Engineer: The target is the DUF2695 domain-containing protein from Campylobacter, possibly just one domain of it: MPELGDKFMQLFEILDAQLHEHGCDHSLKLTEQILVNLGVKDVLSVLAWLEEQGGYCDCEVMLNVEQKFEYLD

The starting nanobody, numbered sequentially like the target, is: EVQLVESGGGLVQPGGSLRLSCAASGSFSRISKMAWYRQAPGKGRELVAGILSNGYIKYADSVKGRFTISRDNAKNTLYLQMNSLRPEDTAVYYCAFRIRLLGDPHARRYWGQGTLVTVSS

A model of the two together, with the target as the first chain:
């Protein structure tokens, strides 16, 4: 798993909101844009990892990948 | 506090049908994801079907055409109609909702406790 600190949680928050407004085009377009905007150093490696976890599009990131994260507050 | 309560599981013969329900209770401002996951013994948890708040619906390839996900937003209840059940559908089924509580700026994911579905002759 890439070491992104809080950026995975920020990704899920922003992606959730953007999917509500834009829908899913069966690509990782929104996810990629969000990762770039969050300042992630190696966006391509993160996208590849997301696909390994079953996130082949923006909606699958929310449905398949987000479920693997624990909220540890 | 949010509680998710699943019901509707049980034992059924191959080819049979079951309908699962998942009801959310608590004080919250928005539910952005409602989904069913399943976990068979010795396997990882996998998505069965999910609905996002924008209306987008996704099914796992293994259940397409046999399962139908639906929701009742007035009751904050998620359903899974499972038809043409097969032995490989045997698993514990979990619902999960992504919910923003009143007064919480961040959404969190909540799980039900699971309901067992056994498909056996």
């Amino acid at each position: 798993m890439p070491e992104l600190g809080d950026k995975f949680m920020q990704l899920f928050e922003i992606l959730d909101a953007q999917l509500h407004e834009h829908g899913c085009d069966h690509s990782l377009k929104l996810t990629e844009q969000i990762l770039v905007n969050l300042g992630v150093k190696d966006v391509l490696s993160v996208l590849a990892w997301l696909e390994e976890q079953g996130g082949y599009c923006d909606c699958e990131v929310m449905l398949n990948v987000e479920q693997k994260f624990e909220y540890l507050d | 506090e949010v509680q998710l309560v699943e019901s509707g599981g049980g034992l059924v013969q191959p080819g049979g049908s079951l309908r699962l329900s998942c009801a959310a209770s608590g004080s919250f401002s928005r539910i952005s994801k409602m989904a069913w996951y399943r976990q068979a013994p010795g396997k990882g948890r996998e998505l069965v079907a999910g609905i996002l708040s924008n209306g987008y619906i996704k099914y796992a390839d293994s259940v397409k055409g046999r399962f139908t996900i639906s929701r009742d937003n007035a009751k904050n209840t998620l359903y899974l109609q499972m038809n043409s059940l097969r032995p490989e559908d045997t698993a514990v089924y979990y619902c999960a909702f992504r919910i923003r509580l009143l007064g919480d700026p961040h959404a969190r994911r909540y799980w039900g406790q699971g309901t067992l579905v056994t498909v056996s002759s």

Analyst: All structures and outcomes here are computed, so they are plausible predictions that no measurement has verified.

Engineer: What do S32→L and L52→P do to the nanobody?

Analyst: By the model, this mutant is far less likely to bind, and it has no reliable pose. Originally, S32 in CDR1 hydrogen-bonds to the target's D16, while L52 in CDR2 rests against its C59 and L63. Leucine cannot make that bond and proline may distort the loop, so either could be responsible.

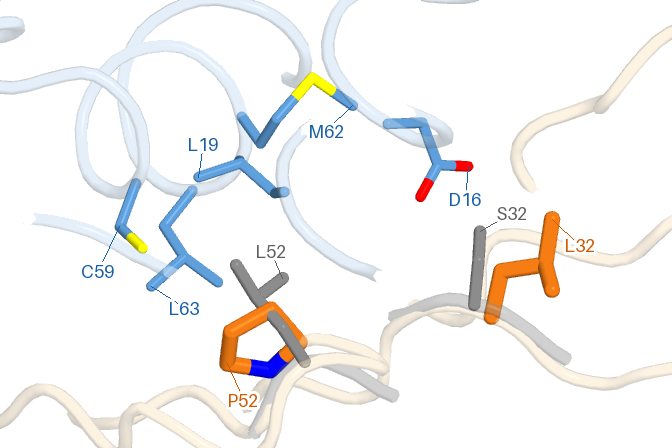
S32→L and L52→P overlaid on the earlier pose near target D16, C59 and L63, with old side chains gray, new ones orange and target residues blue. Dashes in these pictures mark polar contacts in a single prediction; only those that persist from model to model count as bonds in the text.

Engineer: How about Y56→R in CDR2 with A107→S in CDR3?

Analyst: Predicted affinity is lower. R56 keeps tyrosine's contact with target C59, reaches L63 and forms a salt bridge with E60, while S107 hydrogen-bonds to target D16. However, the binder's K58 loses its own bridge to E60, and its Y37 and L47 lose contacts too. The new charge pair may simply displace an existing one.

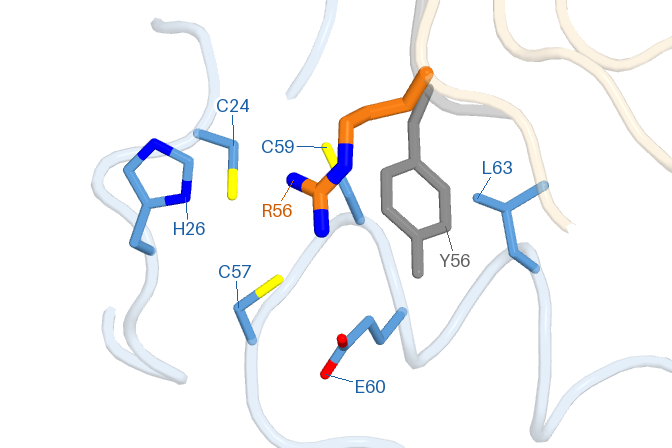
Y56→R near target C59, E60 and L63, with the old binder overlaid on the new pose.

Engineer: And R30→K with R98→Y?

Analyst: These are expected to reduce affinity sharply, leaving no dependable pose. In the starting design both arginines pair with target D16, and R98 in CDR3 also pairs with E66 and lies against M62. Lysine keeps its charge but tyrosine is neutral, which makes position 98 the likelier cause, though the two aren't separated.

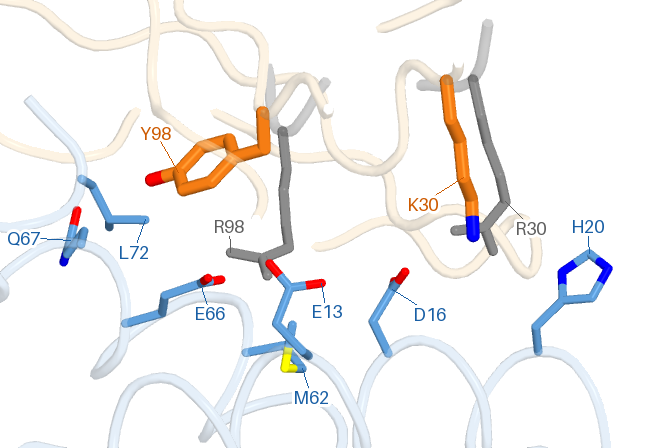
R30→K and R98→Y with target D16, M62 and E66.

Engineer: What happens with L102→V and R109→L, both in CDR3?

Analyst: Predicted affinity is higher, and this becomes the working design. Position 102 has no lasting target contact either way. L109 gives up arginine's salt bridge to target E66 and its hydrogen bonds to the target backbone, but still lies against E66, Q67 and Y71. Nonpolar contact seems sufficient here, although the contacts don't explain the gain itself.

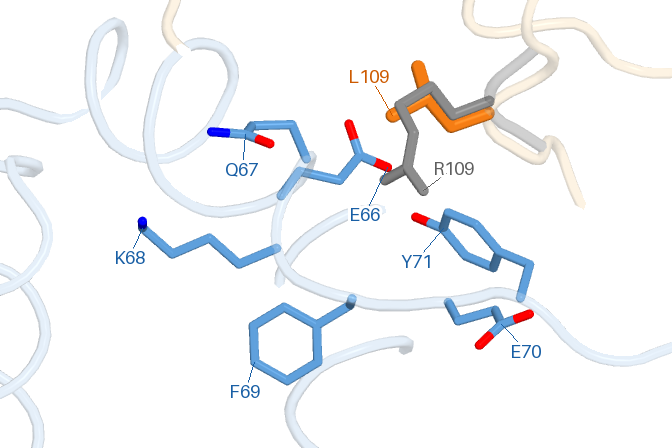
R109→L beside target E66, Q67 and Y71.

Engineer: On that working design, what about S32→A and G50→R?

Analyst: The mutant is much less likely to bind, by the model, and no convincing pose emerges. Alanine lacks the hydroxyl that bonds to target D16. G50 in CDR2 only grazes target L63, but a long, charged arginine may not fit beside that hydrophobic residue.

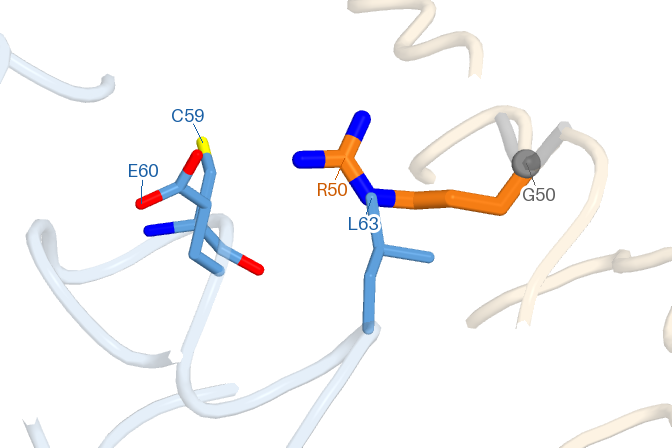
G50→R overlaid on the earlier pose near target C59, E60 and L63.

Engineer: How do K58→Y in CDR2 and P105→D in CDR3 fare?

Analyst: They are expected to reduce affinity. Y58 still lies against target E60 and L63 but loses lysine's salt bridge to E60. Position 105 only brushes target E13 before and after, yet aspartate puts like charges near each other. The binder's H106 loses its hydrogen bond to E13, while its R100 gains a salt bridge there.

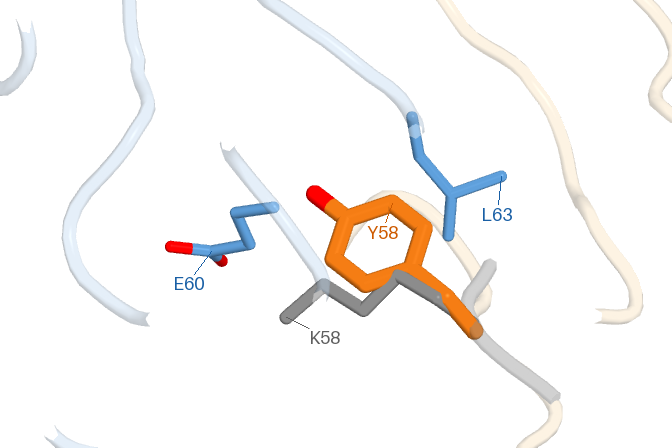
K58→Y next to target E60 and L63.

Engineer: What about N54→R in CDR2 with A107→M?

Analyst: Predicted affinity drops. N54 hydrogen-bonds to the backbone of target L19, whereas R54 lies along D16, A17 and H20 and bonds to H20 through its own backbone. The neighbouring binder residue S53 loses its bond to H20. M107 adds a bond between its backbone and that of target L72, which apparently doesn't make up for the rearranged CDR2.

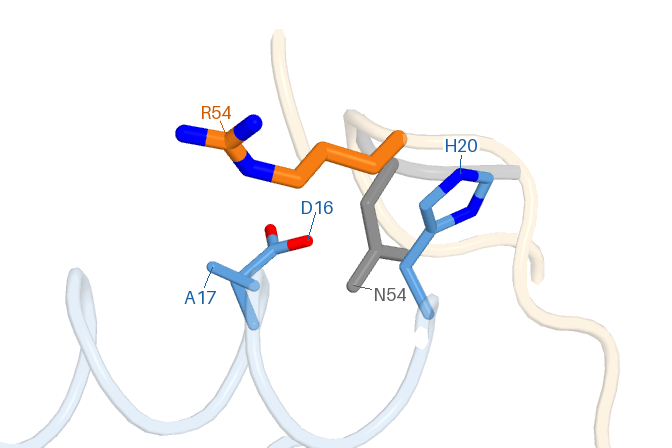
N54→R near target D16, A17 and H20, with the old binder overlaid on the new pose.

Engineer: And if S53→R is paired with K58→R?

Analyst: By the model, that mutant is less likely to bind. R58 reproduces lysine's contacts with target E60 and L63, salt bridge included. R53 touches target H20 but loses serine's hydrogen bond to it, and the binder's H106 again lets go of E13. I infer that a short polar side chain suits position 53 better.

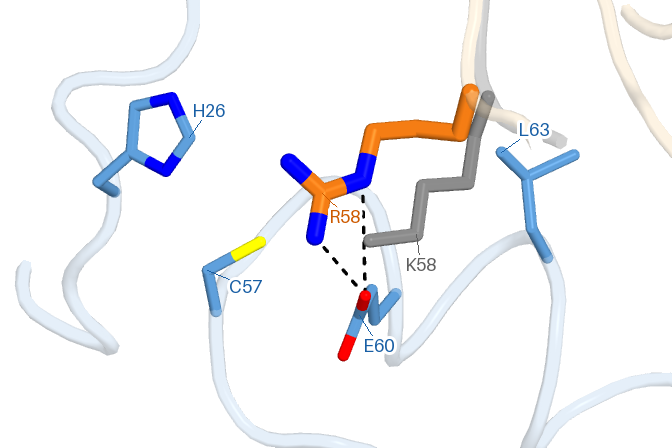
K58→R beside target E60 and L63.

Engineer: What do R30→L and K58→G give?

Analyst: They are expected to enhance affinity, and both carry forward into the working design. By now R30 has no stable target contact, and neither does leucine. G58 surrenders the salt bridge and is scarcely in contact with target E60 and L63, but the binder's Y56 now hydrogen-bonds to E60, and its R98 settles against E66. Removing lysine may make room for Y56, though neither replacement can be credited alone.

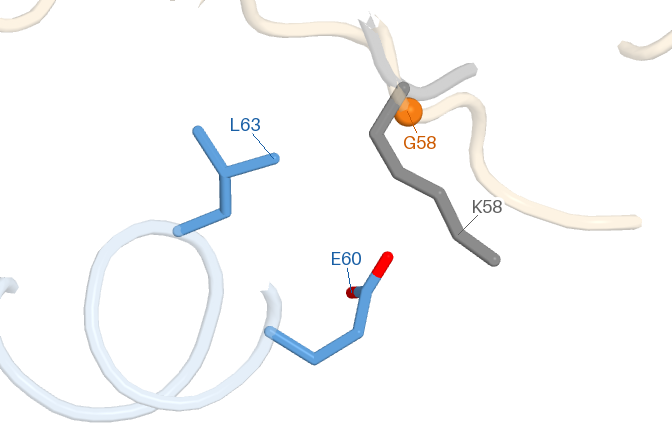
K58→G with target E60 and L63.

Engineer: How does S32→Q do alongside G50→R?

Analyst: Predicted affinity is far lower, with no trustworthy pose. Glutamine can form hydrogen bonds, but may be too long to take serine's place at target D16. Arginine again introduces bulk near target L63. Since both mutants with R50 also alter S32, its own effect remains unknown.

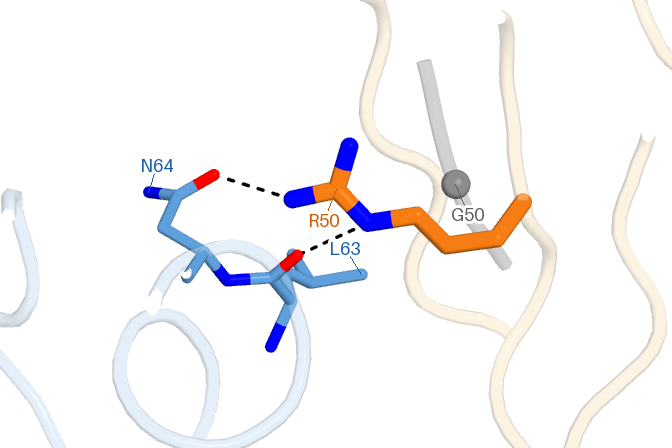
G50→R near target L63 and N64.

Engineer: What about M34→Q in CDR1 with G58→Y?

Analyst: This one is less likely to bind, by the model. Y58 restores contact with target E60 and L63, but the binder's Y56 loses its bond to E60 and its L52 leaves M62. That fits the idea that bulk at 58 hinders Y56. Position 34 makes no sustained target contact, although glutamine there could disturb the nanobody's core.

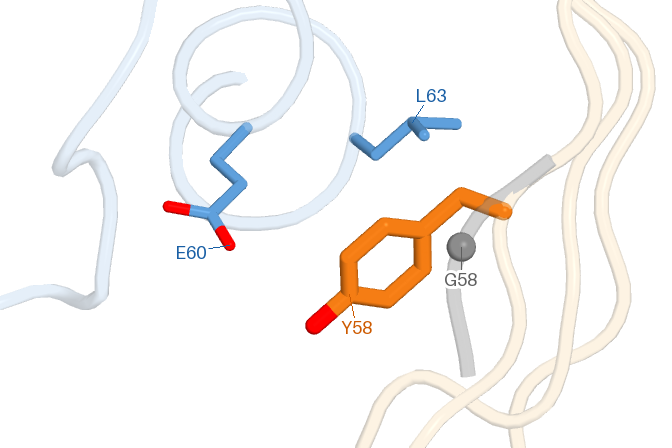
G58→Y beside target E60 and L63.

Engineer: And K33→D with N54→G?

Analyst: The pair is expected to reduce affinity greatly, and the model finds no reliable pose. K33 in CDR1 forms a salt bridge with target E66, bonds to the backbone of M62 and lies against L63. Aspartate is shorter and would repel E66. Glycine also removes the side chain with which N54 holds target L19.

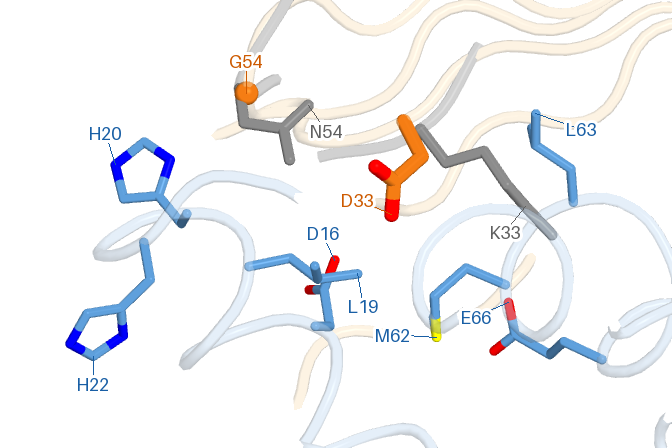
K33→D and N54→G overlaid on the earlier pose near target L19, M62, L63 and E66.

Engineer: What if those positions get K33→N and N54→I instead?

Analyst: Predicted affinity is again far lower. N33 hydrogen-bonds to target D16 but makes none of lysine's contacts. I54 sits against target L19, H20 and G23 without the bond to L19's backbone, and the binder's Y56 loses its bond to E60. Even without a negative charge at 33, losing lysine's reach and asparagine's amide together appears costly.

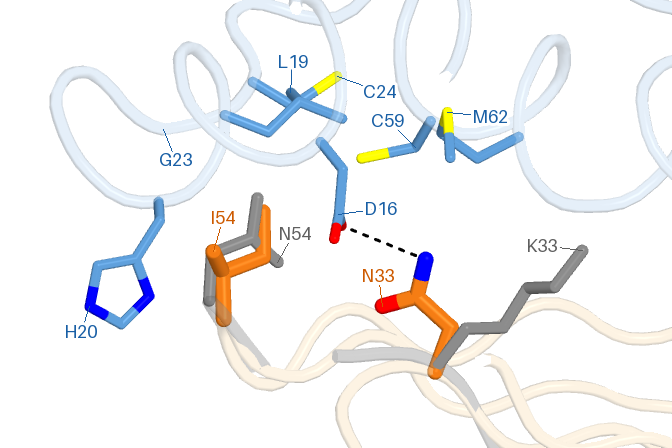
K33→N and N54→I with target D16, L19, H20 and G23.

Engineer: How do S53→D and D104→E compare with the working design?

Analyst: The mutant is more likely to bind, by the model, so it becomes the working design. D53 keeps serine's hydrogen bond to target H20 and also nestles against it, and a carboxylate is a natural partner for histidine. Position 104 in CDR3 has no persistent target contact either way. D53 is therefore the more plausible contributor, though it isn't isolated.

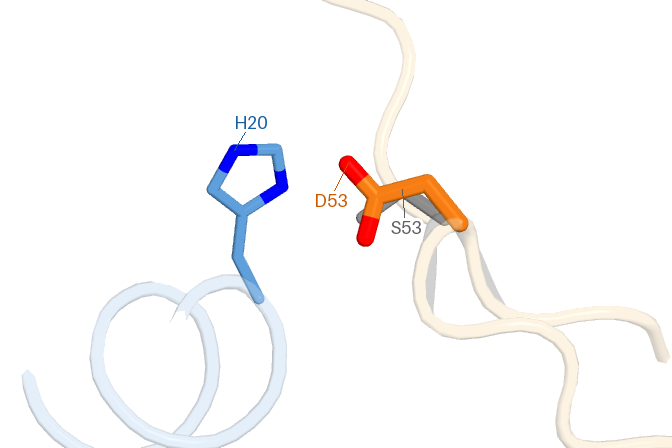
S53→D next to target H20.

Engineer: What comes of S32→Y and N54→L?

Analyst: Predicted affinity falls steeply, and no credible pose remains. Tyrosine has a hydroxyl, but its ring probably holds it too far out to mimic serine at target D16. Leucine is about asparagine's size but cannot bond to the backbone of target L19.

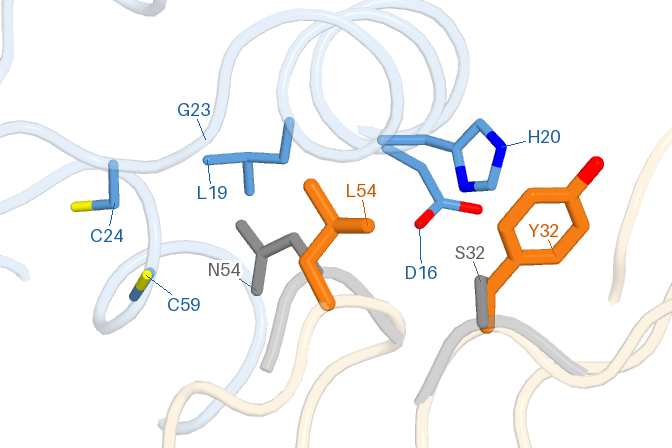
S32→Y and N54→L near target D16, L19 and H20.

Engineer: And I51→Y in CDR2 with R98→Y?

Analyst: By the model, binding is far less likely. The pose shifts, and Y98 merely brushes target E51, where arginine formed salt bridges with E13, D16 and E66. The binder's Y51 loses isoleucine's faint contact with target L63, and its N54 leaves L19. Both mutants with Y98 suggest that this acidic patch needs a positive charge, though each carries another replacement.

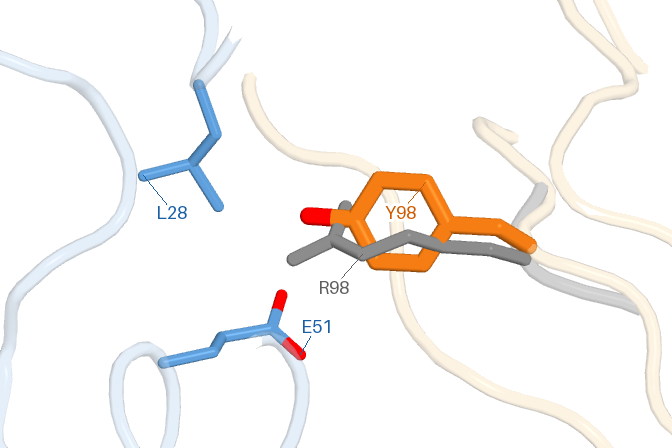
R98→Y near target L28 and E51, with the old binder overlaid on the new pose.

Engineer: What about S32→G with R108→L in CDR3?

Analyst: These are expected to reduce affinity substantially. G32 stays near target D16 but loses the hydrogen bond, and L108 loses arginine's glancing contact with target D73. The binder's Y56 also releases H26 and E60. Glycine adds no bulk, so crowding alone cannot explain all the results at 32, and the missing bond is a plausible common thread.

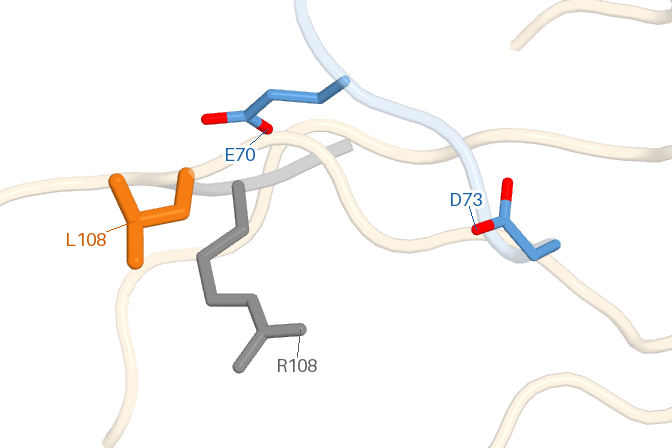
R108→L near target E70 and D73.

Engineer: Which design is best overall?

Analyst: The working design with R30→L, S53→D, K58→G, L102→V, D104→E and R109→L. Its predicted affinity is far higher than the starting nanobody's, and the model is confident in its interface. Its sequence is: EVQLVESGGGLVQPGGSLRLSCAASGSFSLISKMAWYRQAPGKGRELVAGILDNGYIGYADSVKGRFTISRDNAKNTLYLQMNSLRPEDTAVYYCAFRIRLVGEPHARLYWGQGTLVTVSS

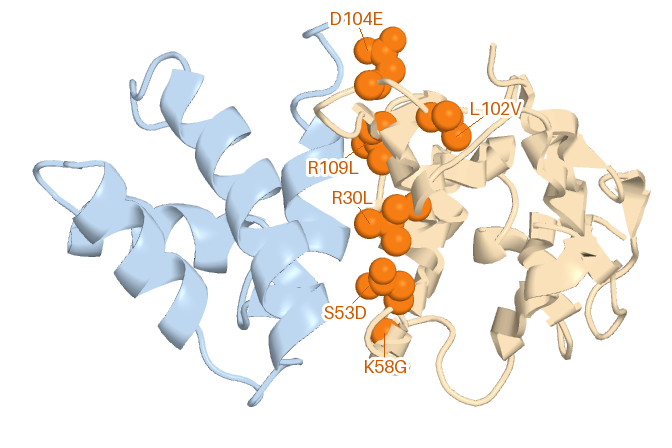
The final complex, with the target pale blue, the binder pale orange and side chains that differ from the start as orange spheres.

Engineer: So what does this target want from a binder?

Analyst: The predictions favor long, positive side chains at the target's acidic patch, with R98 reaching E13, D16 and E66, and K33 reaching E66. They favor short polar side chains for specific hydrogen bonds: S32 to target D16, D53 to H20 and N54 to the backbone of L19. The binder's Y37, L47, L52 and Y56 cover the area around target L63, with glycine at 58 apparently letting Y56 bond to E60. Its L109 and W111 lie against target Q67, which the framework's R45 holds by hydrogen bonds.

They argue against replacing S32, K33, N54 or R98, and against bulk at 50 or 58, although all of that evidence comes from paired replacements. Nor is every salt bridge worth keeping: predicted affinity rises in the mutants carrying L109 and G58, each of which gives one up.